Interviewer: An aspartate sits on a loop amid other acidic residues in our target, the crp-type helix-turn-helix domain of the Staphylococcus aureus regulator ArcR.

The target sequence is: KFAKDRIIKLLCHLCQTVGYDQDEFYEIKQFLTIQLMSDMAGISRETAGHIIHELKDEKLVVKDHKNWLVSKHL

The starting nanobody is: QVQLQESGGGLVQPGGSLRLSCAASGFPFSLRWMSWVRQAPGEGREWVSRISSTGRKTYYADSVKGRFTIARDNVKNTLYLLMDSLKSDDTAVYYCARTSRGRDGRFEVDYWGQGTQVTVSS

Folding the sequences together gives this model.
Amino acid sequence: KFAKDRIIKLLCHLCQTVGYDQDEFYEIKQFLTIQLMSDMAGISRETAGHIIHELKDEKLVVKDHKNWLVSKHL
Amino acid sequence: QVQLQESGGGLVQPGGSLRLSCAASGFPFSLRWMSWVRQAPGEGREWVSRISSTGRKTYYADSVKGRFTIARDNVKNTLYLLMDSLKSDDTAVYYCARTSRGRDGRFEVDYWGQGTQVTVSS
Repeated sequence: KFAKDRIIKLLCHLCQTVGYDQDEFYEIKQFLTIQLMSDMAGISRETAGHIIHELKDEKLVVKDHKNWLVSKHL
Repeated sequence: QVQLQESGGGLVQPGGSLRLSCAASGFPFSLRWMSWVRQAPGEGREWVSRISSTGRKTYYADSVKGRFTIARDNVKNTLYLLMDSLKSDDTAVYYCARTSRGRDGRFEVDYWGQGTQVTVSS
């Protein structure tokens, strides 16, 4: 629960600072891996991976090649 | 692999109509801004129209307003440009483009299609 909030806050911050506008989503074009997200959020890689899969299942996050699309309603 | 394939260009008389299509694949088409850009002989590229991911927001260059209609079908992953009341000045290669809006508010082209020729001539 706290780990998921940390990932969400991280993604929202990235969208606000470096995101491109894709209408209903922000696009993060910078290199961003599950490992990097886990390091920045201060959680294990396994936990970050689980959270990201959950967000993908909810269609709040989409991986498009090297880029991440993050819903504006995250 | 991102692919954008235009079709529907051709030779048409002034006052005529034409519909351009762009088949998109290799990316989540329904999540992206899409645009049409044209290039007349000996000139730079000119933005024509853009459409938001859902299709709810459409924008047109002043030179084509009231004559051209942009549309998209997110089920078929296809972008359209319906061109009416064509003039000789509309003669150009028309490109389908996947675009994104940067933080400065300007749209950038992320991927270009191959283009389709439209020629308006008597």

How does the nanobody meet that aspartate?

Designer: Every structure and binding effect we discuss is computed, not measured. Numbering each chain sequentially, without an antibody scheme, it is target D23, and the binder's CDR2 touches it. CDR1 reaches target Q22, D64 and L69, while CDR3 follows target Q16 through Q22.

Interviewer: What does the first round, P28H/R32T/W33H, do?

Designer: Predicted binding is essentially unchanged, so the start remains the running best. The histidines add hydrogen bonds to target D64 and the D23 backbone, but losing binder R32 removes its salt bridges to target E27 and D64. Gains and losses may cancel.

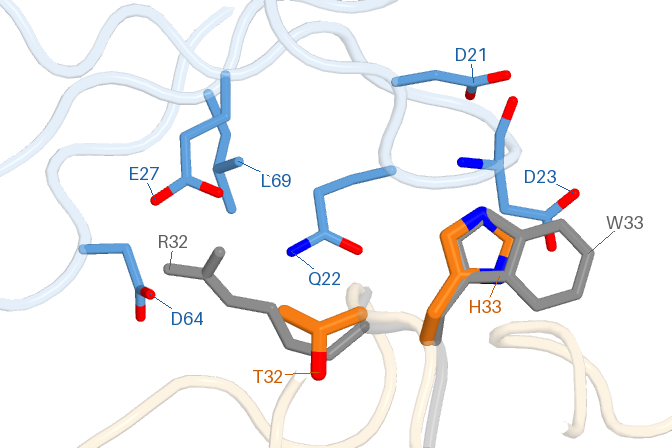
W33H and R32T near target Q22, D23, E27 and D64, with old side chains gray, new ones orange and target residues blue. Each close-up shows one of several predicted models, with close polar atoms joined by dashes; some don't hold up in repeat predictions, and the text doesn't count them.

Interviewer: And P28I/R103H/R106E?

Designer: Predicted affinity increases, making this the running best. Binder I28 still rests against target D64 and adds a backbone hydrogen bond, plausibly because it has the amide hydrogen that proline lacks. Binder H103 bonds to the target backbone at T17 and G19 instead of Q16 and T17. Neither residue at 106 makes lasting contact. This round alone cannot apportion the credit.

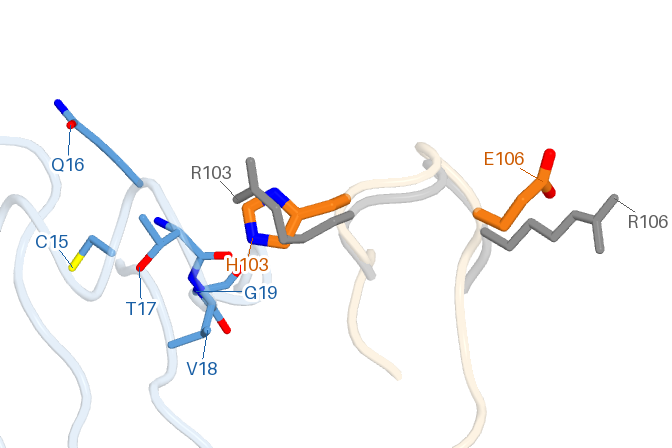
R103H and R106E, with target C15 through G19.

Interviewer: What about I28T/W33F on that design?

Designer: It scores below the running best and is dropped. Threonine trades packing against target D64 for another hydrogen bond, while phenylalanine keeps tryptophan's contacts and also touches target D21. The contacts don't settle which change costs more.

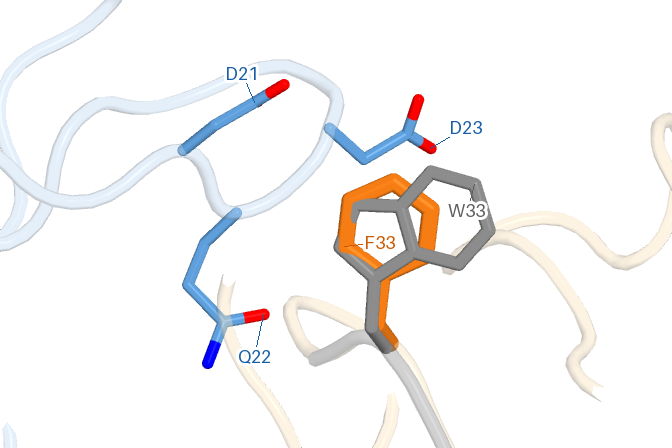
W33F beside target D21, Q22 and D23.

Interviewer: And W33F alone?

Designer: Predicted binding is about the same, and W33 stays. The ring again reaches target D21, though binder L31 loses touch with target V62 and L69. By comparison, I28T looks like the liability in the previous round.

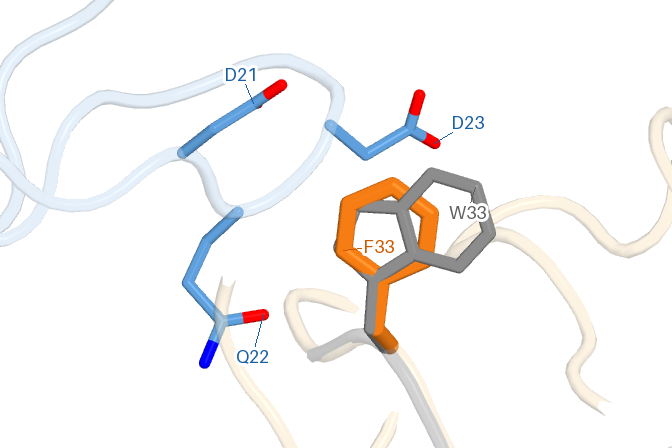
W33F against target D21 through D23.

Interviewer: How does I28H/R56Y/S100E fare?

Designer: Predicted affinity decreases sharply, so none is kept. Binder S100 lies against target Y20 and Q22 and hydrogen-bonds to K29. Glutamate makes a salt bridge with that lysine, but loses the packing and brings negative charge near target E27. Binder W33 also loses its backbone bond to target Q22. Repulsion or crowding could be responsible, but the other changes confound this: H28 adds contact with target V62, and Y56 finds no stable partner.

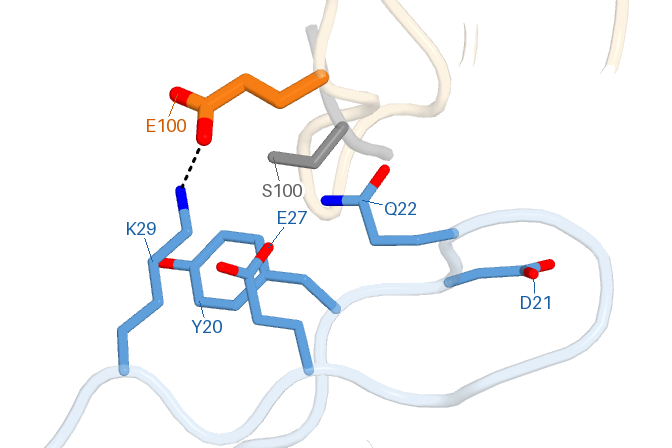
S100E among target Y20, Q22, E27 and K29.

Interviewer: What happens with W33Y?

Designer: It scores level with the running best and isn't adopted. Like phenylalanine, tyrosine lies along target D21 through D23 and keeps the backbone bond to Q22. These aromatic rings seem largely interchangeable here.

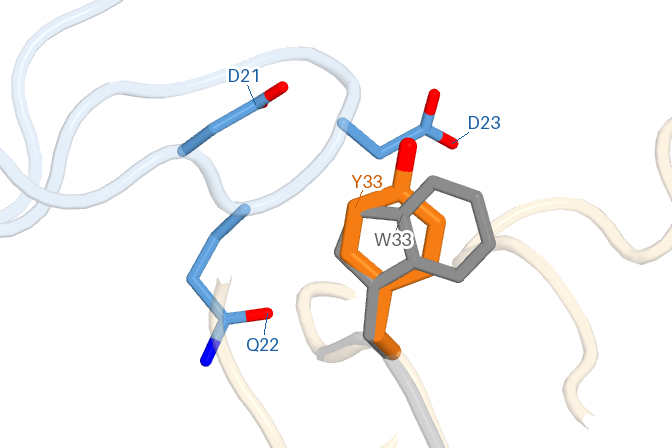
W33Y alongside target D21, Q22 and D23.

Interviewer: And H103Y?

Designer: Predicted binding is slightly reduced, so histidine stays. Tyrosine spreads over target T17 through Y20, but bonds to the backbone at V18 instead of T17 and G19. The binder also loses E108's contact with target Y20 and K57's salt bridge to target D23. Broader packing apparently doesn't quite compensate.

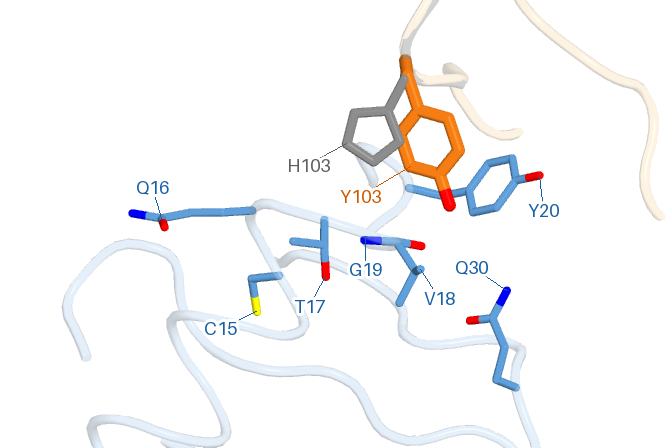
H103Y near target T17, V18, G19 and Y20.

Interviewer: What does W33Y/S52G give?

Designer: Predicted affinity increases slightly, and both changes carry forward. Tyrosine again adds contact with target D21, while glycine, like serine, only grazes target D23. Since W33Y alone is neutral, S52G seems to supply the edge, at least beside tyrosine. The contacts don't explain why.

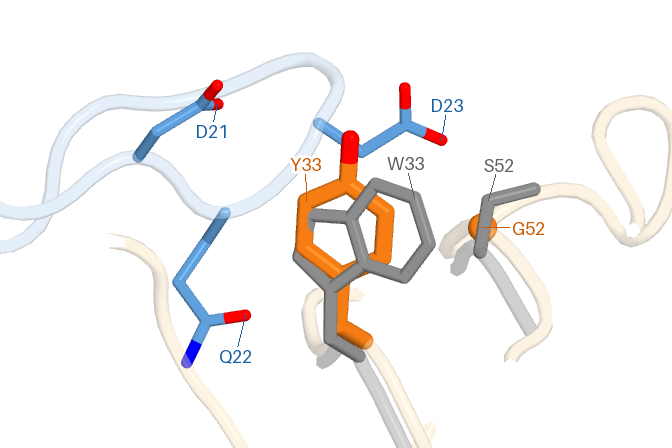
W33Y and S52G beside target D21 through D23.

Interviewer: Then G52R/T99H?

Designer: That scores far below the running best and is discarded. Arginine gains salt bridges to target D23 and E24, and histidine keeps threonine's backbone bond to target Q22. However, binder K57 and R98 lose their bridges to target D23 and E27, respectively. Either larger side chain may disturb the fit, however attractive the added charge looks.

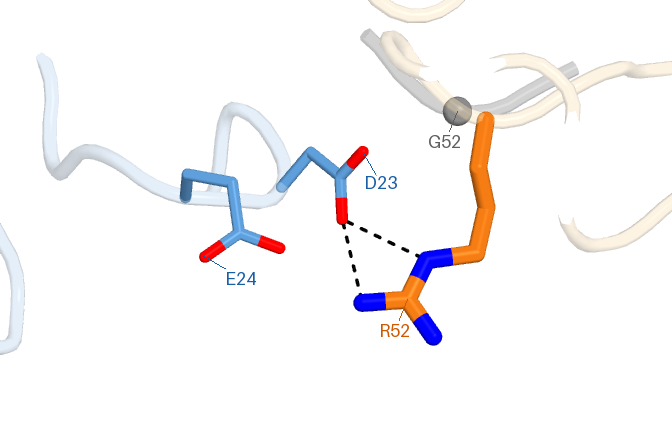
G52R with target D23 and E24.

Interviewer: How about R32Y?

Designer: Predicted binding is slightly improved, giving a new running best. Arginine's salt bridges to target E27 and D64 go. Tyrosine still touches target Q22 and L69, and both leans on and hydrogen-bonds to D64. A ring with a polar tip probably suits this partly hydrophobic, partly acidic patch.

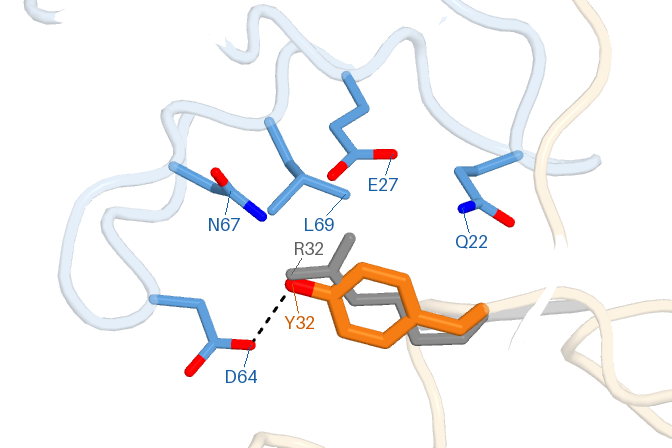
R32Y among target Q22, E27, D64 and L69.

Interviewer: What if H103R restores the original arginine?

Designer: Predicted affinity holds roughly steady, and H103 remains. Arginine keeps the bond to the target's Q16 backbone and contact with T17, without histidine's bonds to T17 and G19. This suggests that R103H contributes little to the second round's gain, although the surrounding design now differs.

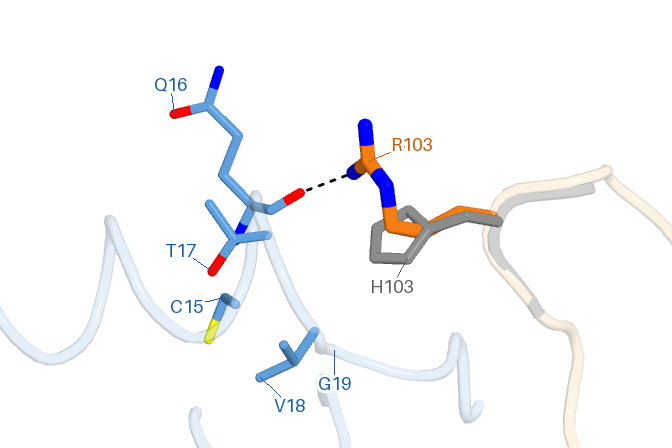
H103R along target C15 through G19.

Interviewer: And T54H/R101G?

Designer: Predicted binding is effectively unchanged, so neither is retained. Histidine touches target E24 as threonine does. Glycine loses arginine's packing against target D21 but preserves their backbone-to-backbone hydrogen bond, which may be what matters there.

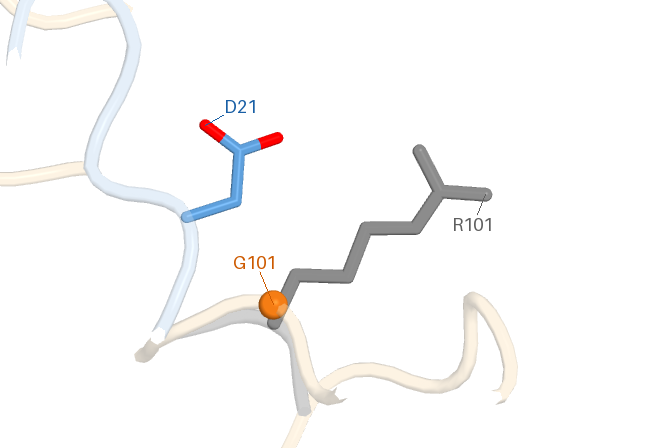
R101G next to target D21.

Interviewer: What does Y32I do?

Designer: Predicted affinity decreases, and tyrosine stays. Isoleucine touches target Q22 but reaches neither D64 nor L69. Hydrophobicity alone seems insufficient without reach. Threonine loses those same contacts in the first round, where the accompanying changes may mask the cost.

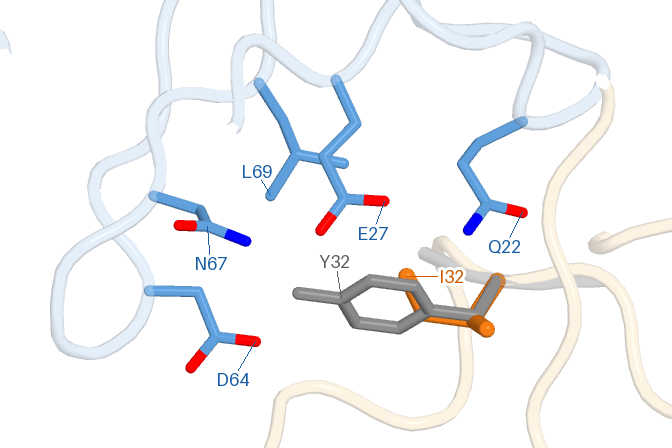
Y32I near target Q22, D64 and L69.

Interviewer: And I28T/G52S?

Designer: The pair scores slightly below the running best and is set aside. Threonine again exchanges packing for a hydrogen bond at target D64. Serine presses closer to target D23, whose salt bridge to binder K57 disappears. Earlier rounds make either change a plausible cause.

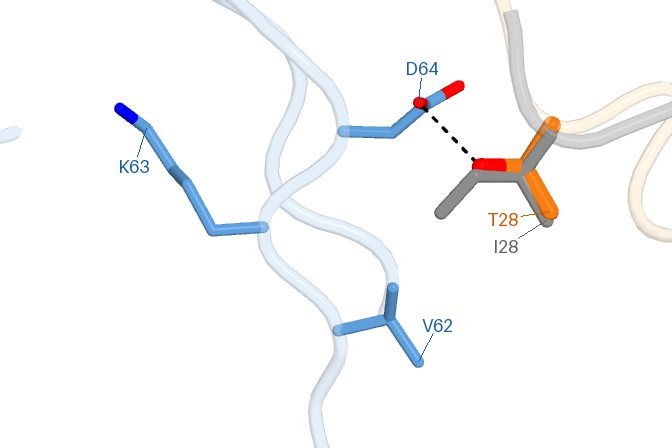
I28T beside target V62, K63 and D64.

Interviewer: What about I28T/G102P?

Designer: It scores about even, leaving the running best in place. Threonine makes the same exchange at target D64, while proline settles against target Y20, which glycine only brushes. That might offset a cost from threonine, but proline is never tested alone.

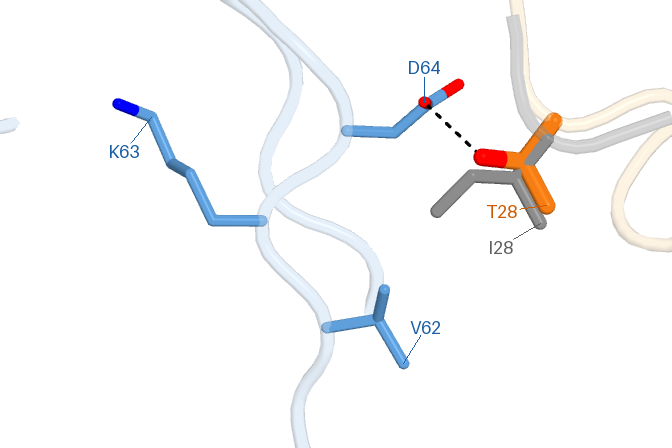
I28T with target V62 through D64.

Interviewer: Which design comes out best overall?

Designer: The one from the R32Y round, carrying P28I/R32Y/W33Y/S52G/R103H/R106E. Its predicted binding is greatly improved over the start, and its interface is modelled with confidence.

Its sequence is: QVQLQESGGGLVQPGGSLRLSCAASGFIFSLYYMSWVRQAPGEGREWVSRIGSTGRKTYYADSVKGRFTIARDNVKNTLYLLMDSLKSDDTAVYYCARTSRGHDGEFEVDYWGQGTQVTVSS

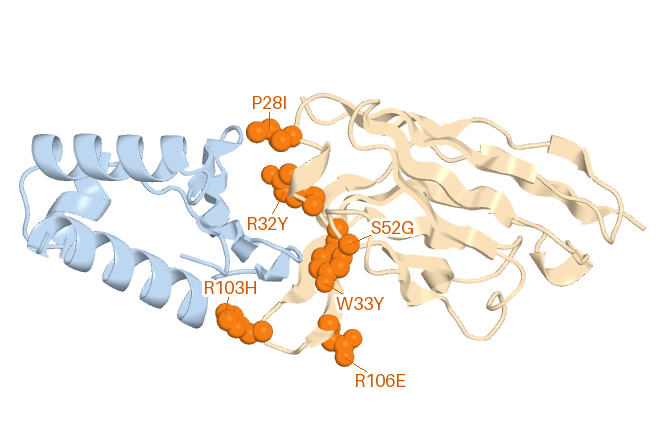
The final complex, with the target pale blue, the binder pale orange and side chains differing from the start as orange spheres.

Interviewer: So what does this target want from a binder?

Designer: In CDR1, the predictions favor isoleucine at 28 against target D64, tyrosine at 32 spanning target Q22, D64 and L69, and an aromatic ring at 33 along target D21 through D23. Binder L31, never varied, covers hydrophobic target F25, V62 and L69.

In CDR2, they lean toward glycine at 52, with binder S53 and K57 engaging target D23. In CDR3, the favored design keeps backbone bonds from 99 and 101 to target Q22 and D21, a small polar serine at 100, and a hydrogen-bond donor at 103, where histidine and arginine do similarly and tyrosine slightly worse.

The predictions discourage isoleucine at 32 and probably threonine at 28. Less certainly, because the changes come in groups, they warn against glutamate at 100 and bulk at 52 or 99. Even on this acidic surface, new salt bridges don't guarantee higher predicted affinity.